The target is a peptidase S24/S26A/S26B/S26C domain-containing protein from the Bacteroidota/Chlorobiota group.

Target sequence: MITKLGASDETTIRFFMSAAPCGRAPHMTEDEGTDLNFTAYWVPNPRDSYSVIATGDSMEDARIFAGDMLVIDAGRETIDGNIIVAWLNGELTVKRLQHDAEGRVMLVAENRKYAPMTITEHDDFRVLGIVTSVHRKL

Starting antibody Fv, with heavy (HC) and light (LC) chains each numbered sequentially: VH: EVQLVQSGAEVKKPGSSVKVSCKASGGTFRDFVISWVRQAPGQGLEWMGGIILIFDTTNYAQKFQGRVTITADESTSTAYMELSSLRSEDTAVYYCARSDFFRPLLPSWGQGTLVTVSS VL: NFMLTQPHSVSESPGKTVTISCTRSSGSIIYNPVYWYQQRPGSAPTTVIYRSSELPSGVPDRFSGSIDSSSNSASLTISGLKTEDEADYYCQSEDTSNHRYVFGGGTKLTVL

Backbone model:
């Protein structure tokens, strides 16, 4: 399901600079926190942004798993190293964009069991935007 | 196959507005991106703006920002382009064209609507 | 924002081959498909190439489209030229953001 992200949201949450350790807790600091507009933080360009649900396992080494919600910004310039959403040969796909030594566009899974794919003019290819964040409910 | 049928030719005075319709048949209208493209006599094709129906989002060329309004009515499968504050330079054939947000489909073009702006 | 640049005019004799170029000024041309439109005087444009190299049904196979990533350009090639091919030709691509159409300036093809 693809969802257009909405207009501005004024909801805030308290953000703390202190790290939350995943083991034995250190001495807590005096960090009082600051108020964070959660939506504006993760979706800085809501006009050009939408979300998709990830499927498959091709991006697991980038810690993107099936069921994750991806935020996509279609208004940002795509550059080398971005994770993109694209239409490719009849399907939507999520891959890392790179260029090969000849300057050709190469789509790379973040999972070594998948080979890179070089894009040619014979491919049905359209870049739809870059992945700016990944969200997972527990 | 998607077909686009536009409203008929119009003659307008400077300072007035015109609203051109583009009725789609075939396909699923909500999946469409409808663009409006004009062509002045002897000139090339000029994109004015478009509407992405699945998101209900409009985008306008900077040249037309503030003068053009693009809308759609899903119940009639019809898109509209309204151009206000008409000038003689706005005399042109106005086309609608259909594409898709995700898939690079074969575009469909309307037949064109001549708008003549004269005193 | 980018521009698509085409030659203003080209001409060639019947039976010969012509190539019309379309150069993208910024961003990679392969990120978005390129379309080619034929327009005869007094008529709406018709698509002769979509998805950079695909022919719609009814378009003769003497029309072909290609992409050259190194020059960041697309080409429309018409072989076996016929007098009926005399028309204006436009390339078009999209800016990914906002799905804006970007048209080339058009090329007048004359068949002598």

Every structure and effect on binding here is computed, not measured.

## Candidate 1: LC Ser97

How, in brief, does LC S97R change binding? Prediction: it leaves binding about as is.

In CDR-L3, serine only grazes target Ala74 and Gly75, while arginine reaches Glu77 and forms a salt bridge. Losses elsewhere, including LC Ser53's hydrogen bond to target Glu121, may offset that gain. The starting design remains the reference, our best so far.

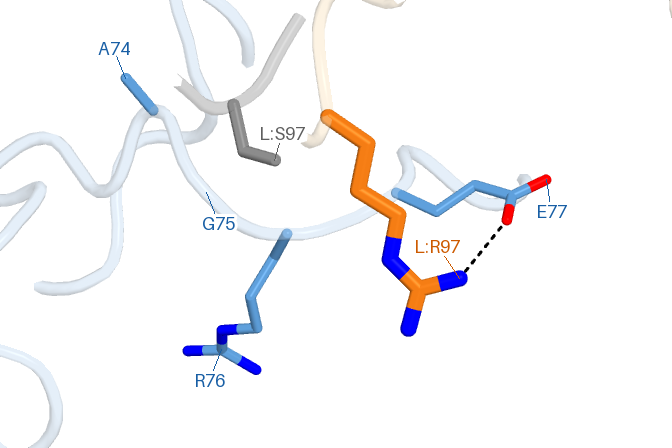
LC S97R beside target Ala74, Gly75 and Glu77, with the old side chain gray, the new one orange and target residues blue. Here and below, any dashes link polar atoms that lie close in one sampled model; only those that persist from model to model count as bonds in the text.

## Candidate 2: HC Phe101 and LC Ile30

How do HC F101G and LC I30S change affinity? Prediction: they probably lower it sharply.

HC Phe101 in CDR-H3 rests against target Tyr50, and its backbone hydrogen-bonds to Arg126. LC Ile30 in CDR-L1 covers target Val105, Ile119 and Thr120. Both edits remove hydrophobic bulk, a plausible cost, but the candidate cannot be placed reliably and neither edit is isolated.

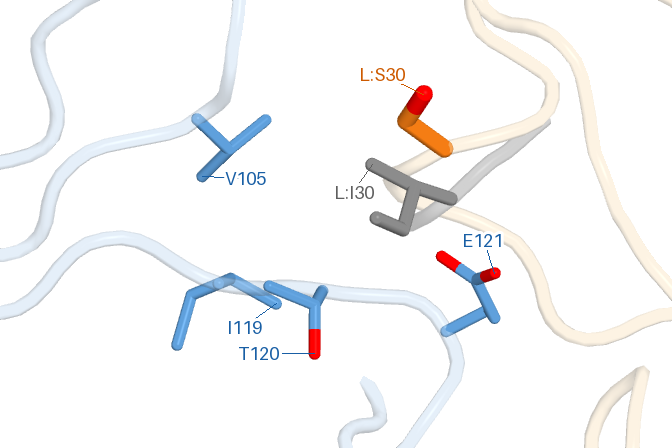
LC I30S, overlaid on the reference pose, near target Val105, Ile119 and Thr120.

## Candidate 3: LC Asn32

What is the effect of LC N32R? Prediction: unfavourable, as binding suffers.

This CDR-L1 asparagine lightly brushes target Phe125, Arg126 and Val127. A long, positive side chain may be unwelcome beside target Arg126, though the new pose is too uncertain to confirm this.

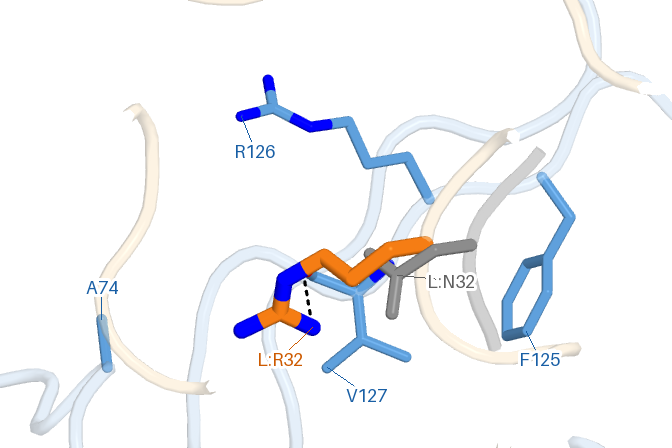
LC N32R beside target Phe125, Arg126 and Val127.

## Candidate 4: LC Asn32 and Ser97

If the reference acquires LC N32F and S97Q, where does binding go? Prediction: far downward, most likely.

Both original residues make only glancing contact, LC Asn32 around target Arg126 and LC Ser97 around target Ala74. No dependable pose emerges. Position 32 may lack room for either arginine or phenylalanine, but the glutamine could also contribute.

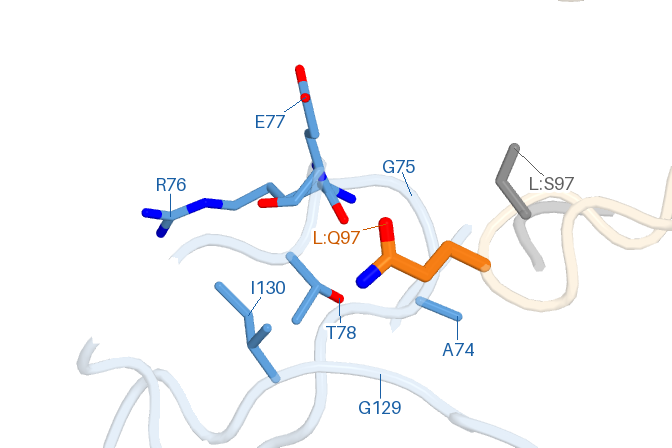
LC S97Q, overlaid on the reference pose, near target Ala74 through Thr78.

## Candidate 5: LC Glu94

Which direction does binding move with LC E94I? Prediction: steeply downward.

The CDR-L3 glutamate forms a salt bridge with target Arg126, which uncharged isoleucine cannot replace. The new contacts are unresolved, but this single edit suggests that the charge pair matters.

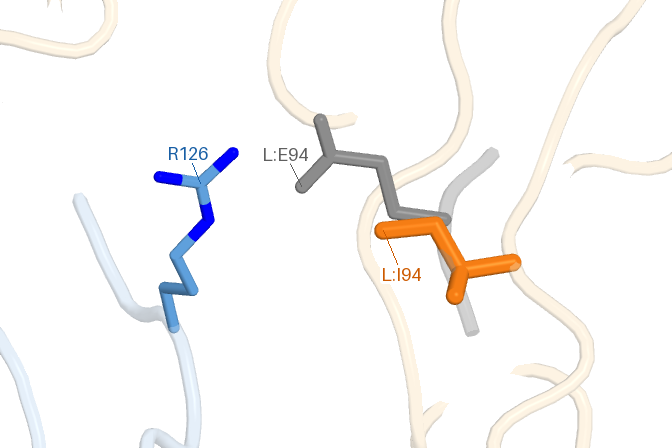
LC E94I, overlaid on the reference pose, beside target Arg126.

## Candidate 6: LC Ser52 and Thr96

What, in short, do LC S52A and T96N do to binding? Prediction: they boost it.

In CDR-L2, serine and alanine alike only skim target Glu121. In CDR-L3, threonine leans on target Leu128, whereas asparagine meets Ala74 and Val127 and hydrogen-bonds to the Ala74 backbone. Neighbouring LC Ser97 gains a backbone-to-backbone bond with target Leu128. An amide seems well suited to this accessible backbone, although the edits are not tested separately. Both enter the reference.

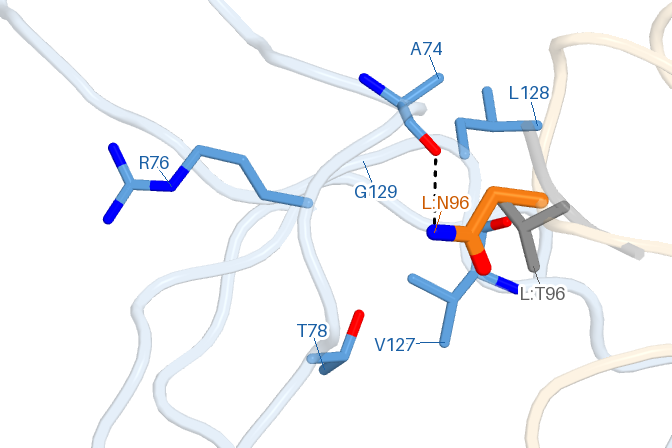
LC T96N among target Ala74, Val127 and Leu128.

## Candidate 7: LC Ile30 and Tyr35

How do LC I30Y and Y35N change affinity? Prediction: they probably lower it greatly.

Within CDR-L1, LC Ile30 fits against target Val105, Ile119 and Thr120, while LC Tyr35 just reaches target Arg126. A ring might crowd the first site, and losing one at the second might unsettle the loop. Without a trustworthy pose, both remain guesses.

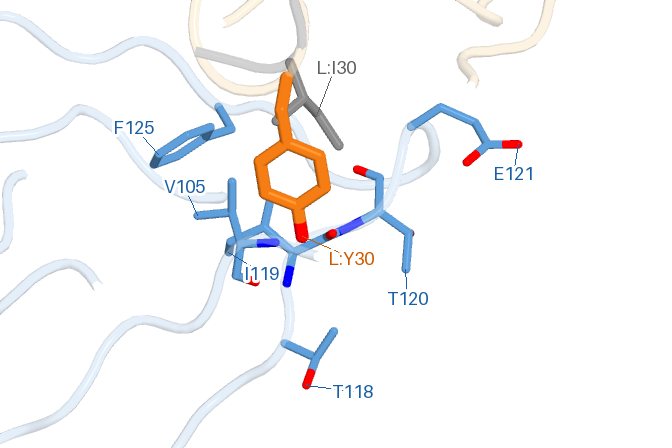
LC I30Y, overlaid on the reference pose, near target Val105, Ile119 and Thr120.

## Candidate 8: HC Pro104 and LC Ser53

How would you characterise HC P104L with LC S53Y? Prediction: strongly unfavourable for binding.

The CDR-H3 proline sits against target Asp124, and the CDR-L2 serine hydrogen-bonds to the backbone of target Glu121. Tyrosine is probably too long to preserve that bond, and leucine removes a loop constraint. The candidate has no reliable placement, so the cause stays open.

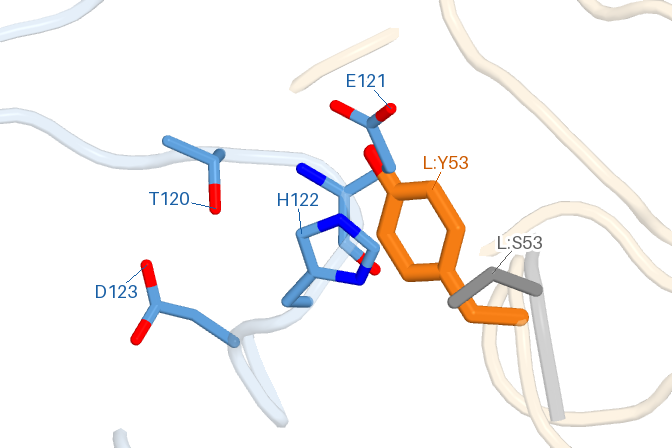
LC S53Y, overlaid on the reference pose, near target Glu121 and His122.

## Candidate 9: LC Pro33

Suppose the reference takes on LC P33S: which way does binding move? Prediction: downward, most likely.

This CDR-L1 proline presses against target Arg126, whereas serine merely grazes Phe125. New contacts elsewhere, including a hydrogen bond from LC His99 to target Arg126, do not compensate. Proline may supply both packing and a useful loop shape.

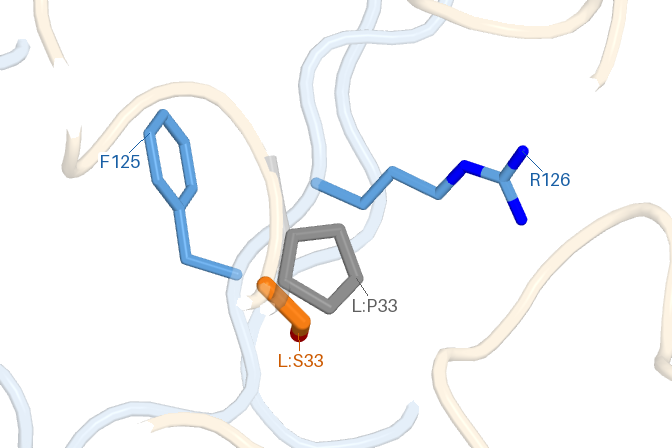
LC P33S beside target Phe125 and Arg126.

## Candidate 10: LC Tyr31 and Ser97

Which direction does binding move with LC Y31I and S97Y? Prediction: a long way down.

LC Tyr31 in CDR-L1 nestles among target Thr78, Leu97, Val105 and Val127, hydrogen-bonding to target His99 and pairing backbones with Val127. Isoleucine contacts just Val105 and Phe125. At LC position 97, tyrosine trades serine's hydrogen bonds with target Leu128 for packing against Arg76 and Glu77.

The binder shifts, and HC Phe101 leaves target Ile2 and Tyr50. Lost backbone pairing at either edited site could explain the drop.

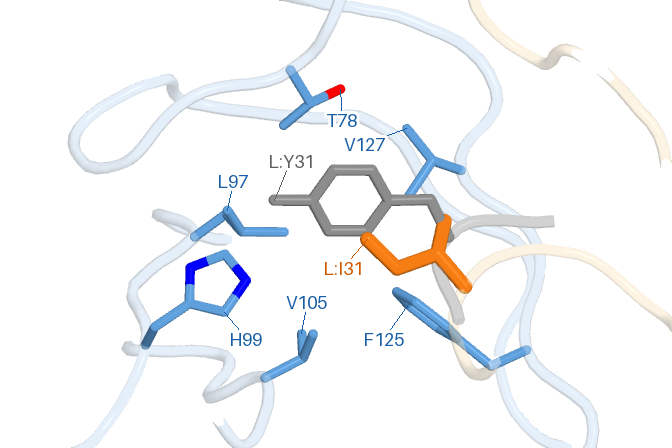
LC Y31I among target Leu97, Val105, Phe125 and Val127.

## Candidate 11: LC Gly27 and Tyr31

How do LC G27Y and Y31L change binding? Prediction: they strengthen it.

In CDR-L1, glycine hardly reaches target Glu77, but tyrosine lies against both Glu77 and Ile79. Leucine at LC position 31 gives up the bond to target His99, yet keeps the old packing and the Val127 backbone pairing while adding Phe125.

Nearby, LC Arg24 gains a salt bridge with target Glu77, and LC Ser28 hydrogen-bonds to target His99. Broader coverage plausibly explains the pair's gain, and both edits join the reference.

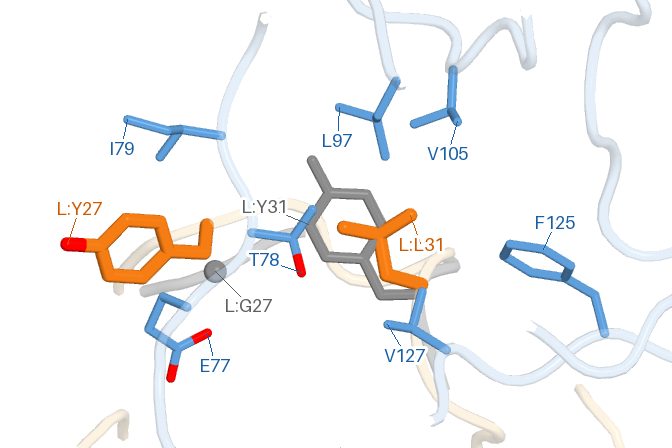
LC G27Y and Y31L with target Glu77, Ile79, Phe125 and Val127.

## Candidate 12: LC Leu31

How does LC L31A change affinity? Prediction: it probably lowers it.

Alanine preserves the backbone bond with target Val127 but loses leucine's packing against Thr78, Leu97, Val105, Phe125 and Val127. This largely hydrophobic patch apparently needs a side chain big enough to cover it.

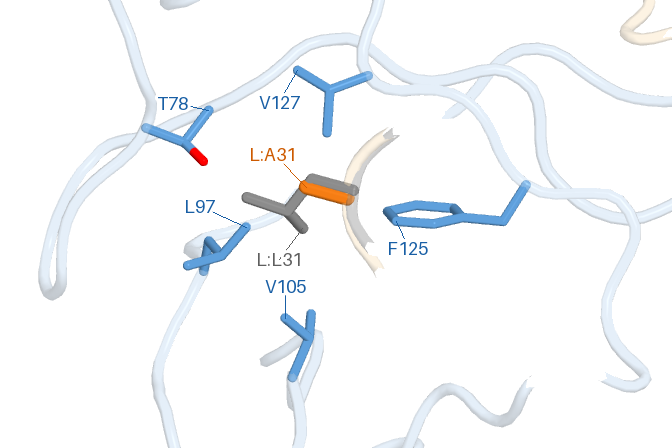
LC L31A facing target Thr78, Leu97, Val105, Phe125 and Val127.

## Candidate 13: HC Pro104 and LC Ile30

What effect do HC P104I and LC I30M have? Prediction: neutral, with binding essentially unaltered.

Isoleucine extends proline's contact with target Asp124 to Phe125 and Arg126. Methionine keeps target Val105 and Thr120 but loses Ile119. Elsewhere, hydrogen bonds change and LC Arg24 loses its salt bridge. Gains and losses may cancel, and neither edit is kept.

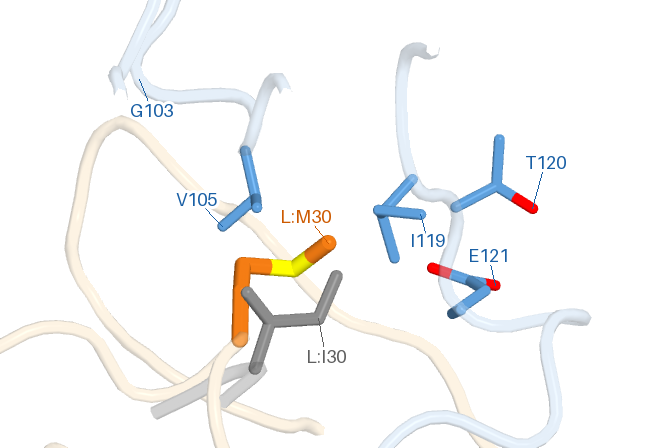
LC I30M beside target Val105, Ile119 and Thr120.

## Candidate 14: HC Pro104

If the reference acquires HC P104Q, where does binding go? Prediction: probably nowhere.

Glutamine replaces proline's packing with hydrogen bonds to target Asp124 and the Phe125 backbone, while HC Asp100 loses its backbone bond to target Arg126. Proline thus seems dispensable, which casts suspicion on LC S53Y in candidate 8 without settling the matter. The reference stands.

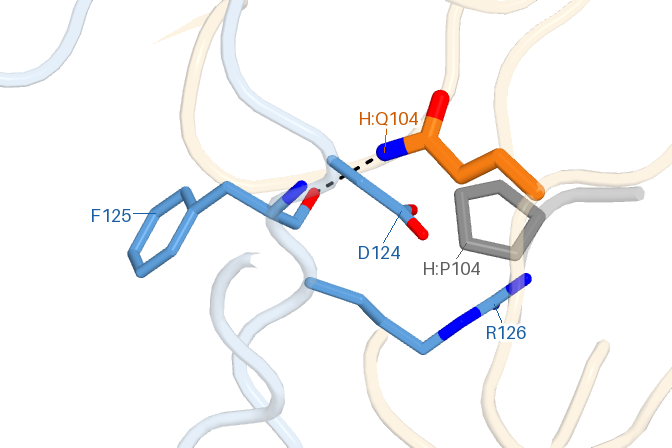
HC P104Q beside target Asp124, Phe125 and Arg126.

## Candidate 15: LC Asp95

Which way does binding move with LC D95L? Prediction: upward.

The CDR-L3 aspartate only brushes target Ala74, and leucine only brushes Glu77. LC Ser97 gains a hydrogen bond to the target's Val127 backbone, while CDR-H3 loses some contacts. These changes do not clearly explain the gain, though removing a negative charge near target Glu77 might help. The edit enters the reference.

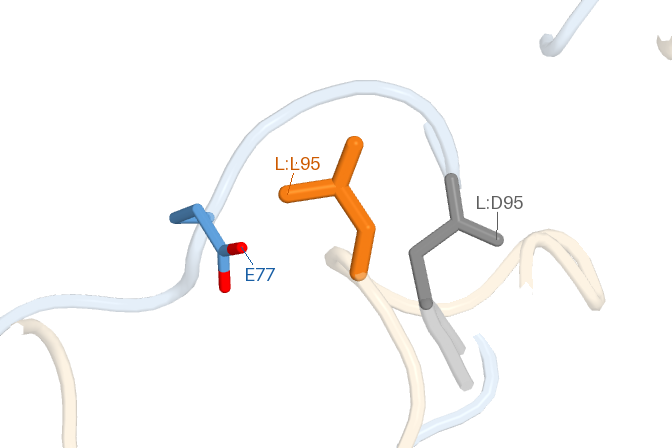
LC D95L near target Glu77.

## Candidate 16: LC Asn96

How, briefly, does LC N96L change binding? Prediction: it leaves binding much the same.

Asparagine now hydrogen-bonds to the backbone of target Gly75. Leucine instead lies along Gly75, Arg76 and Glu77, and among other shifts, LC Arg24 loses its salt bridge. Added packing may balance the lost polar contacts. The reference keeps asparagine.

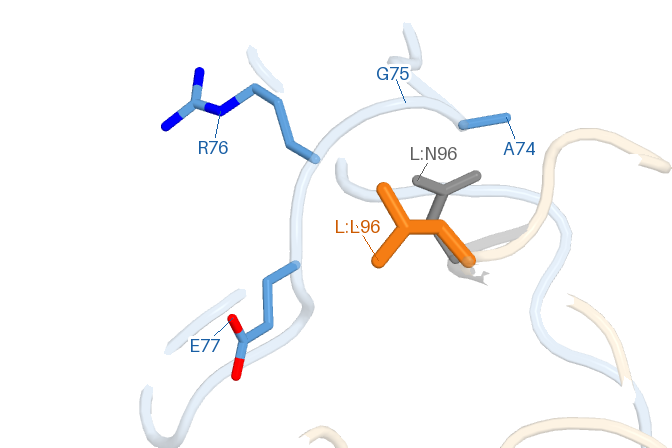
LC N96L alongside target Gly75, Arg76 and Glu77.

## The overall best design

Candidate 15 comes out on top, carrying LC G27Y, Y31L, S52A, D95L and T96N. Its predicted binding is far better than the starting design's, with moderate confidence in the modelled interface.

Final sequence: VH: EVQLVQSGAEVKKPGSSVKVSCKASGGTFRDFVISWVRQAPGQGLEWMGGIILIFDTTNYAQKFQGRVTITADESTSTAYMELSSLRSEDTAVYYCARSDFFRPLLPSWGQGTLVTVSS VL: NFMLTQPHSVSESPGKTVTISCTRSSYSIILNPVYWYQQRPGSAPTTVIYRASELPSGVPDRFSGSIDSSSNSASLTISGLKTEDEADYYCQSELNSNHRYVFGGGTKLTVL

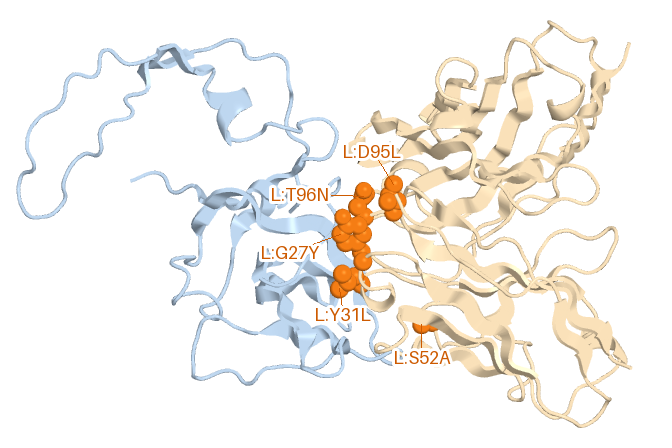
The final complex, with the target pale blue, the binder pale orange and side chains that differ from the start as orange spheres.

## What this target wants

The predictions favour substantial aliphatic side chains in CDR-L1 around target Val105: isoleucine at LC position 30, where methionine appears tolerable, and leucine at 31, its backbone paired with target Val127. LC Tyr27, introduced together with that leucine, extends the contact to target Glu77 and Ile79.

Around target Arg126, they favour LC Glu94 for charge and LC Pro33 for packing. HC Phe101 adds a backbone bond there and joins HC Phe55 against target Tyr50, while LC Arg51 pairs with target Asp124, though none of these is tested alone. In CDR-L3, small polar side chains at 96 and 97 bond to the target's backbone, although leucine also serves at 96, and leucine beats aspartate at 95. HC position 104 accepts varied chemistry.

The models argue against removing the charge of LC Glu94, trimming LC Leu31 to alanine, swapping LC Pro33 for serine or enlarging LC Asn32. Paired edits also suggest caution about shrinking HC Phe101, greatly resizing LC Ile30, putting isoleucine at LC position 31, or putting tyrosine at LC position 53 or 97.